# Side-chain swaps in a minibinder against a DUF2911 protein

The target, a DUF2911 domain-containing protein from Bacteroidota: MQKNIWIILAVSFLFACTNNGAGKKDTEQKKEVPPAAAAGQKSIPSEISKRVGNTTIKIAYTAPAVRGRVIWGKLVPYDKIWVTGAHNATSLEIGEDFRVGNKTIPAGKYALFTIPGKEQWTVILNKNWNQHQADDYKESDDMVRLKVEPKITEQVVERLKFEIDQTGERTANVIMSWEKIRVPFSIEIL

The starting 64-residue binder: MSEEEFQERKRNLEELLEEAEEEVGGDKAAAREIFREIYDLVFQGSKSPQSRALYAEYERRYSQ

Predicted structure:
Amino acid sequence: MQKNIWIILAVSFLFACTNNGAGKKDTEQKKEVPPAAAAGQKSIPSEISKRVGNTTIKIAYTAPAVRGRVIWGKLVPYDKIWVTGAHNATSLEIGEDFRVGNKTIPAGKYALFTIPGKEQWTVILNKNWNQHQADDYKESDDMVRLKVEPKITEQVVERLKFEIDQTGERTANVIMSWEKIRVPFSIEIL
Amino acid sequence: MSEEEFQERKRNLEELLEEAEEEVGGDKAAAREIFREIYDLVFQGSKSPQSRALYAEYERRYSQ
């Protein structure tokens, strides 16, 4: 069960303001901060959607950053279930029945898990979409398991991202990219 | 989880944390947040007794 951190820190809006200094300009200098993925940055809730056919494919996820770390086999173990992101399971929602591989899947919202592998990845859609991490993952809830050959990219993708590329009137590729790995799979809207 | 798998993940966590702690320069609040992210990714929500004990140990370390 997800704990609420509803105590939205938006309340710590406390202030700024005390002009106690005497005109001395606030010249801070010196700090060579690494680029936008600076140390200490949290994973970012993210969402992408794309209209394909007469429906929308929607993906919601929490995007971690590389931050100079070894990802595959260390931060994200090989051969183990992964929520394909941080924290809550990545979700995929489609408003019409669709096909992945040779499986027809009813319209709905699903968790998008993966199992990273050195040579092949497994992409999984699972009907228990409302999970934090993989605590409650059950293979019996899988609607499809698809083996995918990952592509190795030349450039590092610092922040995990999903893309949806329409490939035909009713077809699209969903692509996860992070670090130097790109994992695509196809969806056909029925 | 097997003891071998737990030790491998524990080793990965420790190495990642050592690097992160150097980056945040002793800021314990920042280190704690980074620890939680790394732990969640490395252990993927494992409920094993060893994983939970390890989590509690690090939480005490950063909560002082």

The site is made of target loops, with basic residues (K42, R67, R69, K74, K80), nonpolar ones (L75, W82) and a polar patch around H87 and Q133. The binder meets it with helix 1, helix 2 and the loop that follows. Every structure and every effect on binding here is a computational prediction, not a measurement. Each candidate is built on and compared with the reference, the best design so far.

## Helix 1 and target K74

With V24A, the binder's predicted hold on the target tightens. This helix 1 position makes no lasting target contact as either valine or alanine, so contacts don't explain the gain, though alanine generally suits a helix better. The swap is carried into the reference.

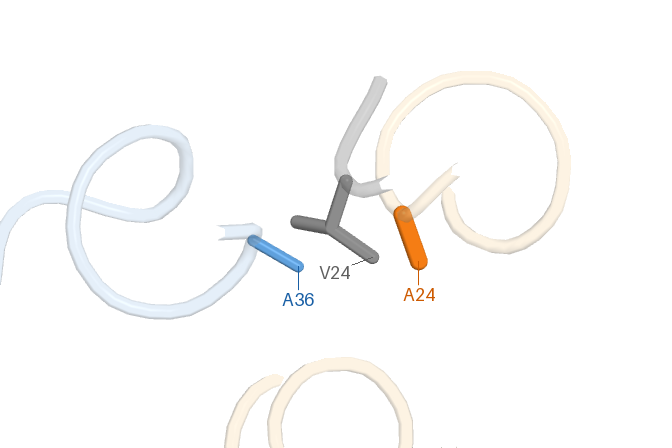
V24A near target A36, with the old side chain gray, the new one orange and target residues blue, as in all close-ups. The close-ups each come from a single predicted structure, whose polar contacts are dashed; some don't hold up in repeat predictions, and the text doesn't count them.

R9Y+L16Y+A24G, all in helix 1, greatly weakens predicted binding, and the candidate has no reliable placement on the target. In the reference, binder L16 rests against target K74 and L75, while R9 only grazes target P77 and K80. Tyrosine may be too bulky at 16 and glycine may loosen the helix, but the three effects can't be separated.

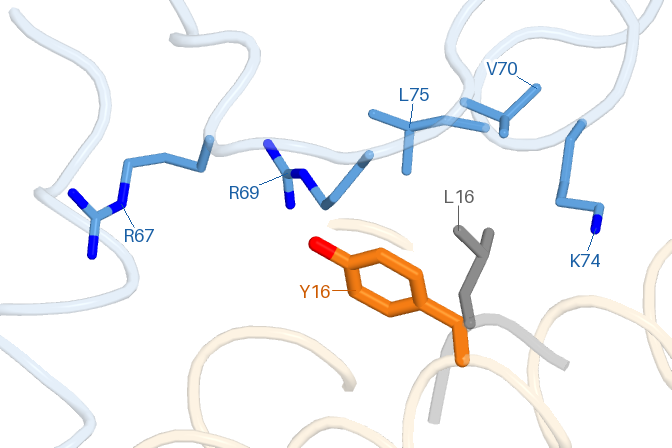
L16Y overlaid on the reference pose, with target R69, K74 and L75.

Applied to the reference, E15V is predicted to disfavor binding. Binder E15 lies against target K74 and forms a salt bridge with it, whereas valine makes no lasting contact. A short, uncharged side chain presumably offers that lysine neither the reach nor the charge it needs.

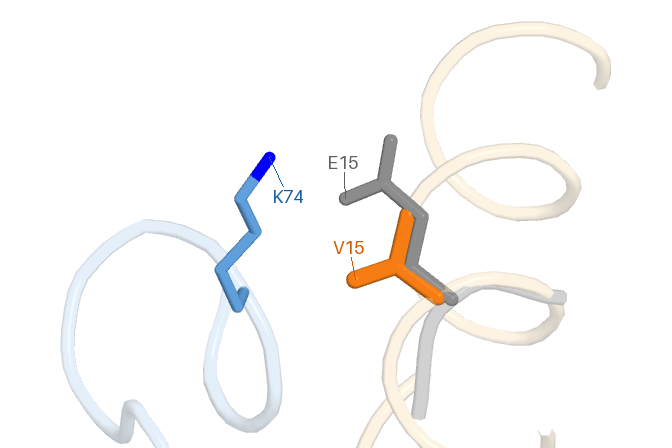
E15V beside target K74.

## The end of helix 2, the loop and target W82

Modelling places R9K+A30Q+L41Q below the reference. Binder L41 sits against target L75 and A86. Glutamine keeps the L75 contact and adds hydrogen bonds to target W82 and the G85 backbone, and the pose moves. Binder K9 leans on target P77, and position 30 stays out of contact. New hydrogen bonds may be poor compensation for making a nonpolar contact polar, though no one swap can be blamed.

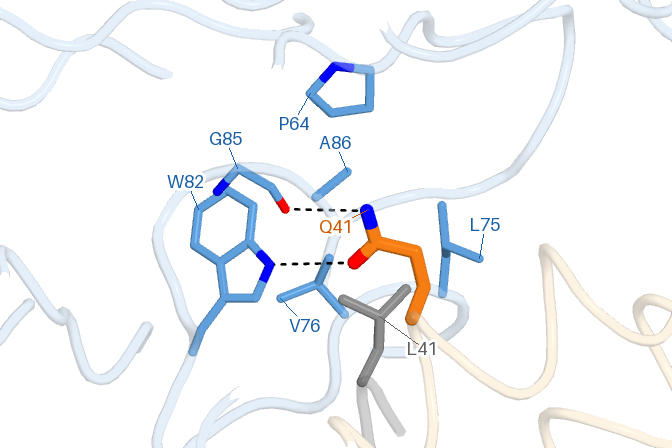
L41Q among target L75, W82, G85 and A86.

With Q44N, the modelled grip loosens. Q44, in the binder's loop, lies on target W82, hydrogen-bonds to target Q133 and the V83 backbone, and pairs backbone to backbone with target A134. Asparagine keeps W82 and V83 but loses Q133 and A134 as the binder shifts. Being one methylene shorter, it probably can't span both target loops.

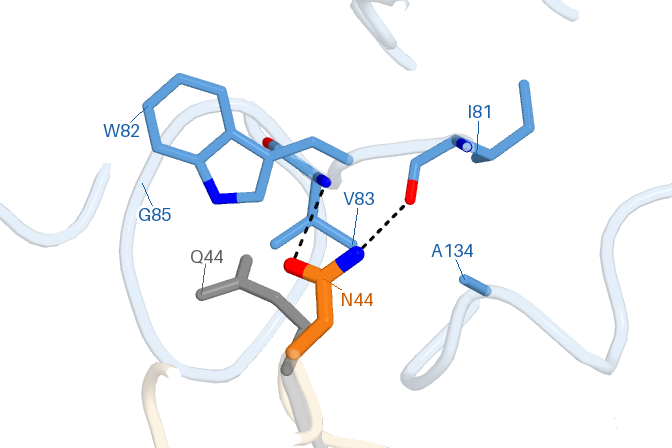
Q44N with target W82, V83 and A134, the old binder overlaid on the new pose.

D40N+L41T+Q44L sharply weakens predicted binding, leaving no dependable pose. Binder D40 only brushes target H87 and Q133 at this stage, but threonine shortens the side chain facing target L75, and leucine can't make the side-chain hydrogen bonds of Q44. Either loss, or the combination, could be responsible.

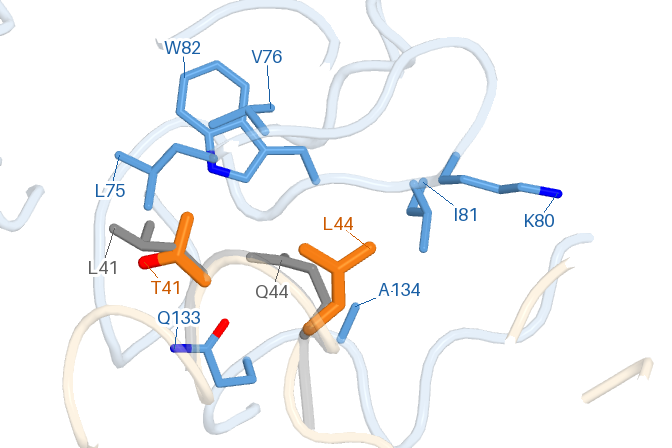
Q44L and L41T overlaid on the reference pose, with target L75, W82 and Q133.

## The edges near target R67 and D135

E22K+I34L+E57K, one swap in each helix, favors binding in the prediction and becomes the reference. Neither lysine makes a lasting target contact, and binder L34 only skims target R67. Elsewhere, binder E23 gains a salt bridge with R67, and binder V42 a backbone hydrogen bond with target L75. The benefit looks indirect and can't be assigned to a single swap.

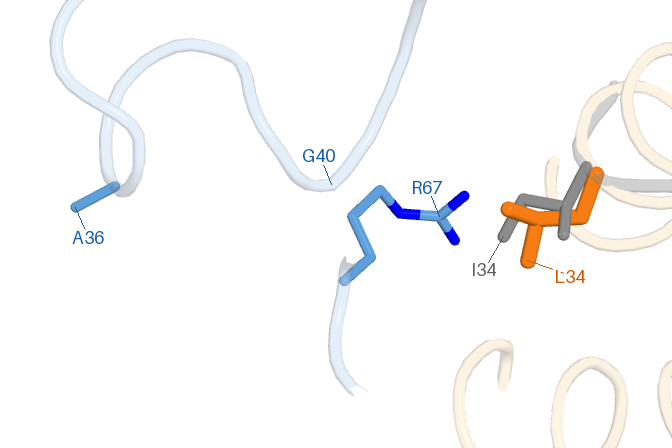
I34L near target A36, G40 and R67.

S46E also comes out above the reference in the model, and is kept. Neither serine nor glutamate at this loop position holds a target contact. Binder D40 now settles against target H87, while binder N12 loses a hydrogen bond to the target G73 backbone. A subtle reseating might account for the gain, but no direct contact does.

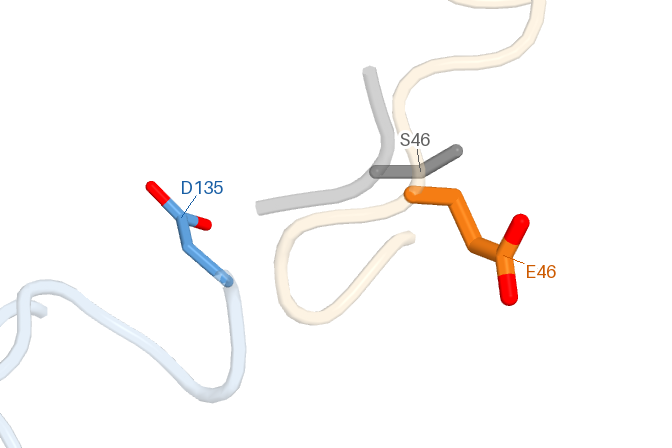
S46E near target D135.

## Helices 1 and 2 along target R67 and R69

With E37K+Q44Y+G45N, the predicted hold loosens drastically and no clear pose emerges. Binder E37, in helix 2, hydrogen-bonds to target S43 and forms a salt bridge with target R69, so lysine would bring like charges together. The loop also loses the Q44 amide and a flexible glycine beside target Q133 and D135. All three are plausible causes.

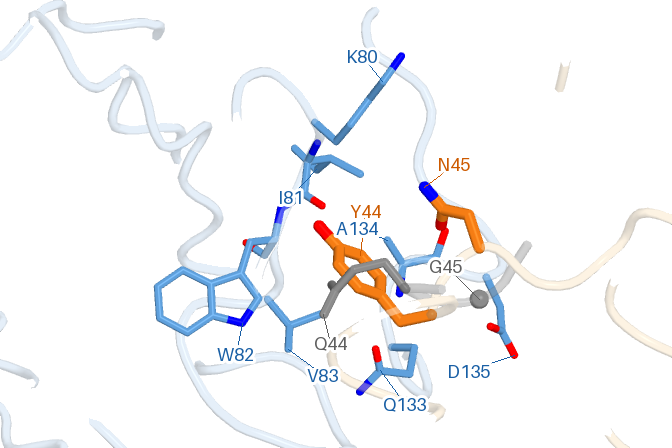
Q44Y and G45N overlaid on the reference pose, with target W82, Q133 and D135.

E37Q on its own greatly weakens computed binding. Glutamine loses both the S43 hydrogen bond and the R69 salt bridge, only brushing target Q41 and K42, and binder D40 no longer rests on target H87. Since glutamine is nearly the same size and shape as glutamate, the negative charge is probably what matters.

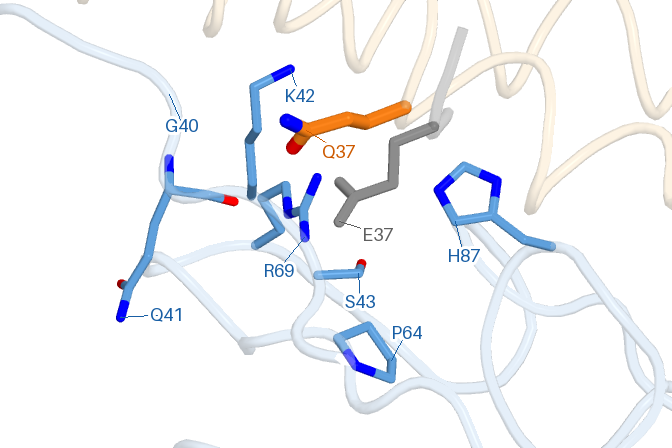
E37Q with target Q41, K42, S43 and R69.

Applied to the reference, E23Y+E37W+I38L strongly disfavors predicted binding, and the binder can't be placed with confidence. Two acids that pair with target R67 and R69 become bulky aromatics, and the side chain at 38, which sits on target L75, changes shape. Losing the charge at 37 could be enough, so this says little about I38L.

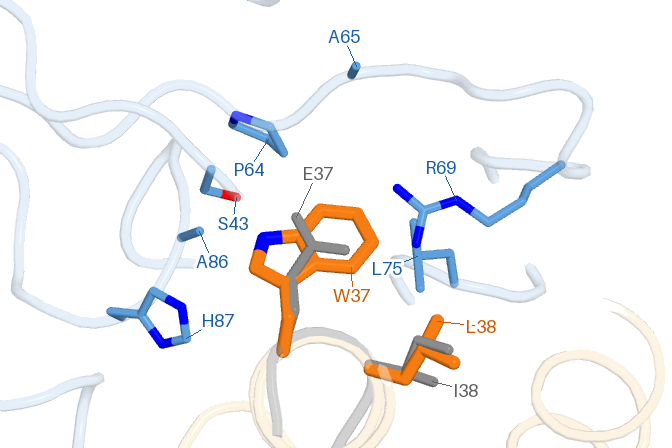
E37W and I38L overlaid on the reference pose, with target S43, R69 and L75.

L16V lands far below the reference in the prediction. The binder's leucine reaches target R69, K74 and L75, while valine reaches only R69. Binder E15 also stops packing against K74, and D40 against H87, which binder R9 settling on target K80 doesn't offset. Nonpolar character alone seems insufficient here, and leucine's length and shape probably count too.

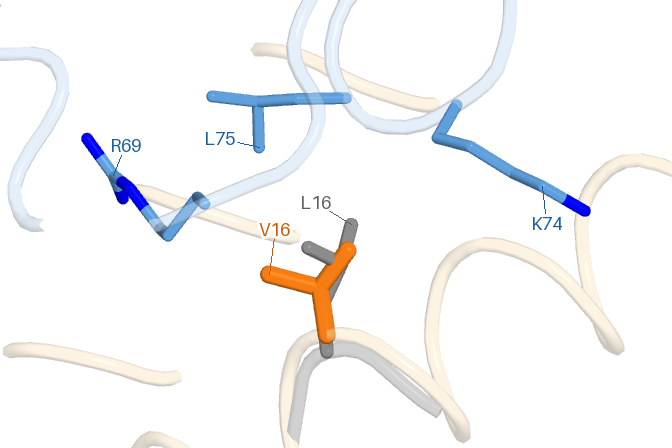
L16V with target R69, K74 and L75, the old binder overlaid on the new pose.

With E23W, the expected hold becomes much looser. Tryptophan lies against target Q41, but the salt bridge from this helix 1 position to target R67 is gone. The charge pair is apparently worth more than the new packing, although the ring's bulk may carry its own cost.

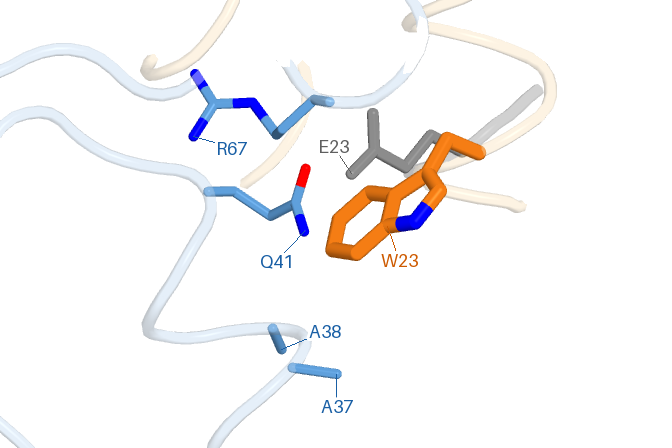
E23W near target Q41 and R67.

E18A, also in helix 1, leaves predicted binding about as it is, and the reference stays. Neither residue has a lasting target contact. Binder L41 picks up target W82 and binder K47 a hydrogen bond to the target D135 backbone, with no clear benefit. Unlike E15 and E23, this glutamate has no target partner, which probably makes it dispensable.

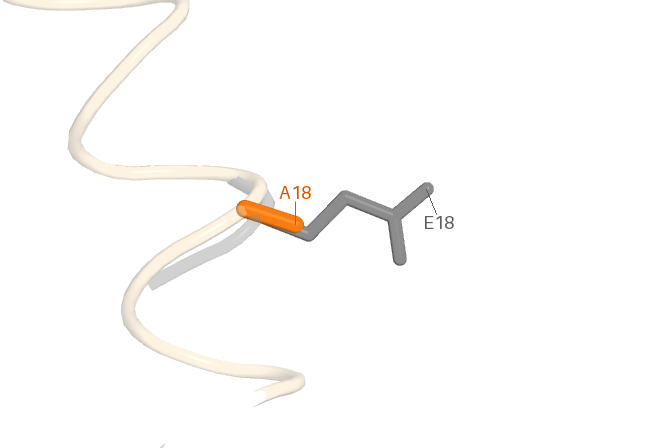
E18A, with no target residue close enough to draw.

## Helix 2 against target H87 and L75

D40L is predicted to disfavor binding. In the current reference, binder D40 hydrogen-bonds to target H87 and H132 and lies against H87 and Q133. Leucine retains only the Q133 contact. The two histidines likely call for a hydrogen-bonding partner, which a hydrocarbon side chain can't be.

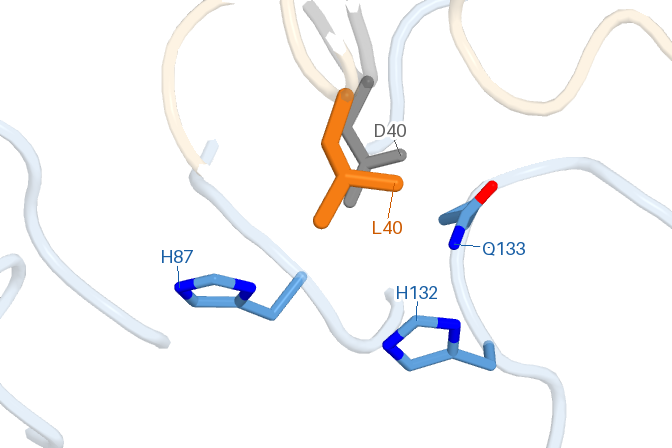
D40L with target H87, H132 and Q133.

The model puts E37M far below the reference. Methionine only skims target Q41, K42 and S43, with no hydrogen bond or R69 salt bridge. Binder D40 again loses its packing on target H87, though binder N12 regains its bond to target G73. As with glutamine, similar length without the charge doesn't appear to be enough.

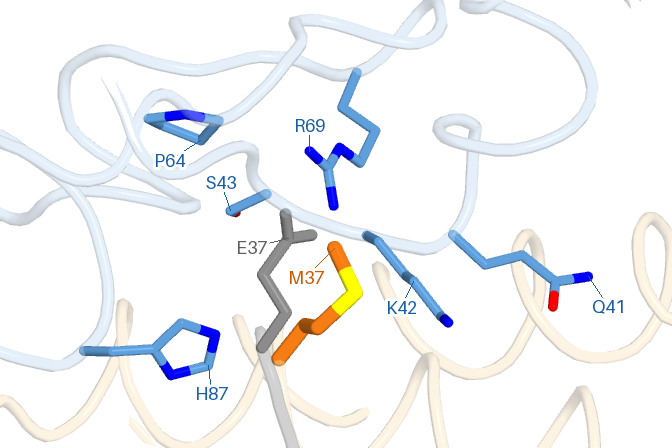
E37M with target K42, S43 and R69.

With L41M, the computed grip loosens. Methionine keeps target L75, gives up A86 and extends to target P64, W82 and W178, while binder D40 stops packing on target H87. Touching more of the target doesn't help here, perhaps because the longer, more flexible chain fits less snugly and disturbs its neighbor.

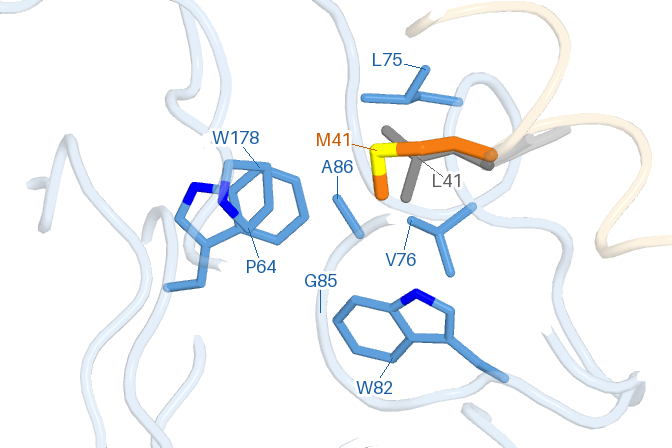
L41M among target P64, L75, W82 and W178.

L41K severely weakens predicted binding, and no trustworthy pose remains. Leucine's contacts are with the nonpolar target residues L75 and A86, and burying a charged amine there would be costly. That fits the poorer results with glutamine and threonine, though both came with other swaps.

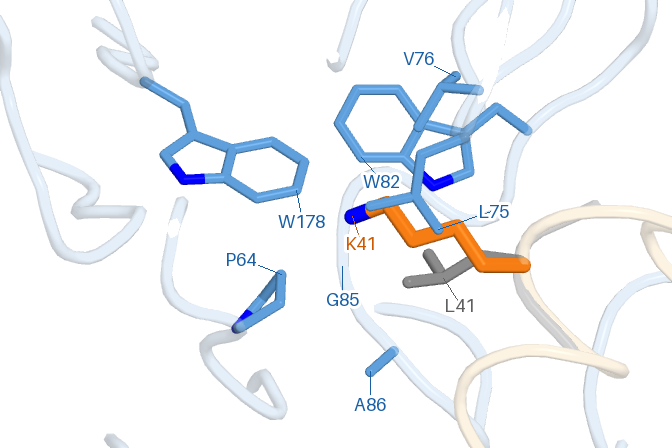
L41K overlaid on the reference pose, with target L75, W82 and A86.

## The final design and what the target wants

The best design carries E22K+V24A+I34L+S46E+E57K: MSEEEFQERKRNLEELLEEAEKEAGGDKAAARELFREIYDLVFQGEKSPQSRALYAKYERRYSQ

It is predicted to bind far better than the start, with a confidently modelled interface. None of its retained swaps makes a firm target contact, so they probably act by adjusting how existing contacts sit.

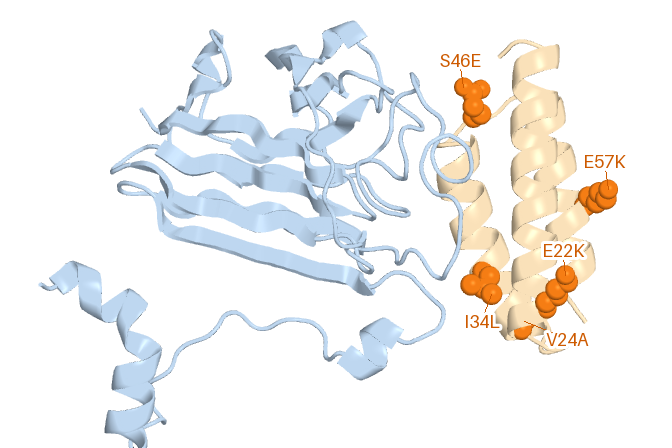
The final complex, target pale blue and binder pale orange, with side chains that differ from the start as orange spheres.

The predictions favor a nonpolar center on target L75, with leucine at binder positions 16 and 41. Binder I38 and V42 also pack there, though neither is tested alone. Around that center they favor glutamates at binder 15, 23 and 37, paired with target K74, R67 and R69, with the largest predicted losses on replacing the last two. They also favor aspartate at binder 40 for target H87 and H132, and glutamine at binder 44 to reach from target V83 to Q133.

On this computed evidence, avoid neutralizing those acids, shortening binder 16 or 44, or putting a charged or longer side chain at 41. Extra contacts are no guarantee of a better fit, and the positions that tolerate change here lie outside the main contact surface.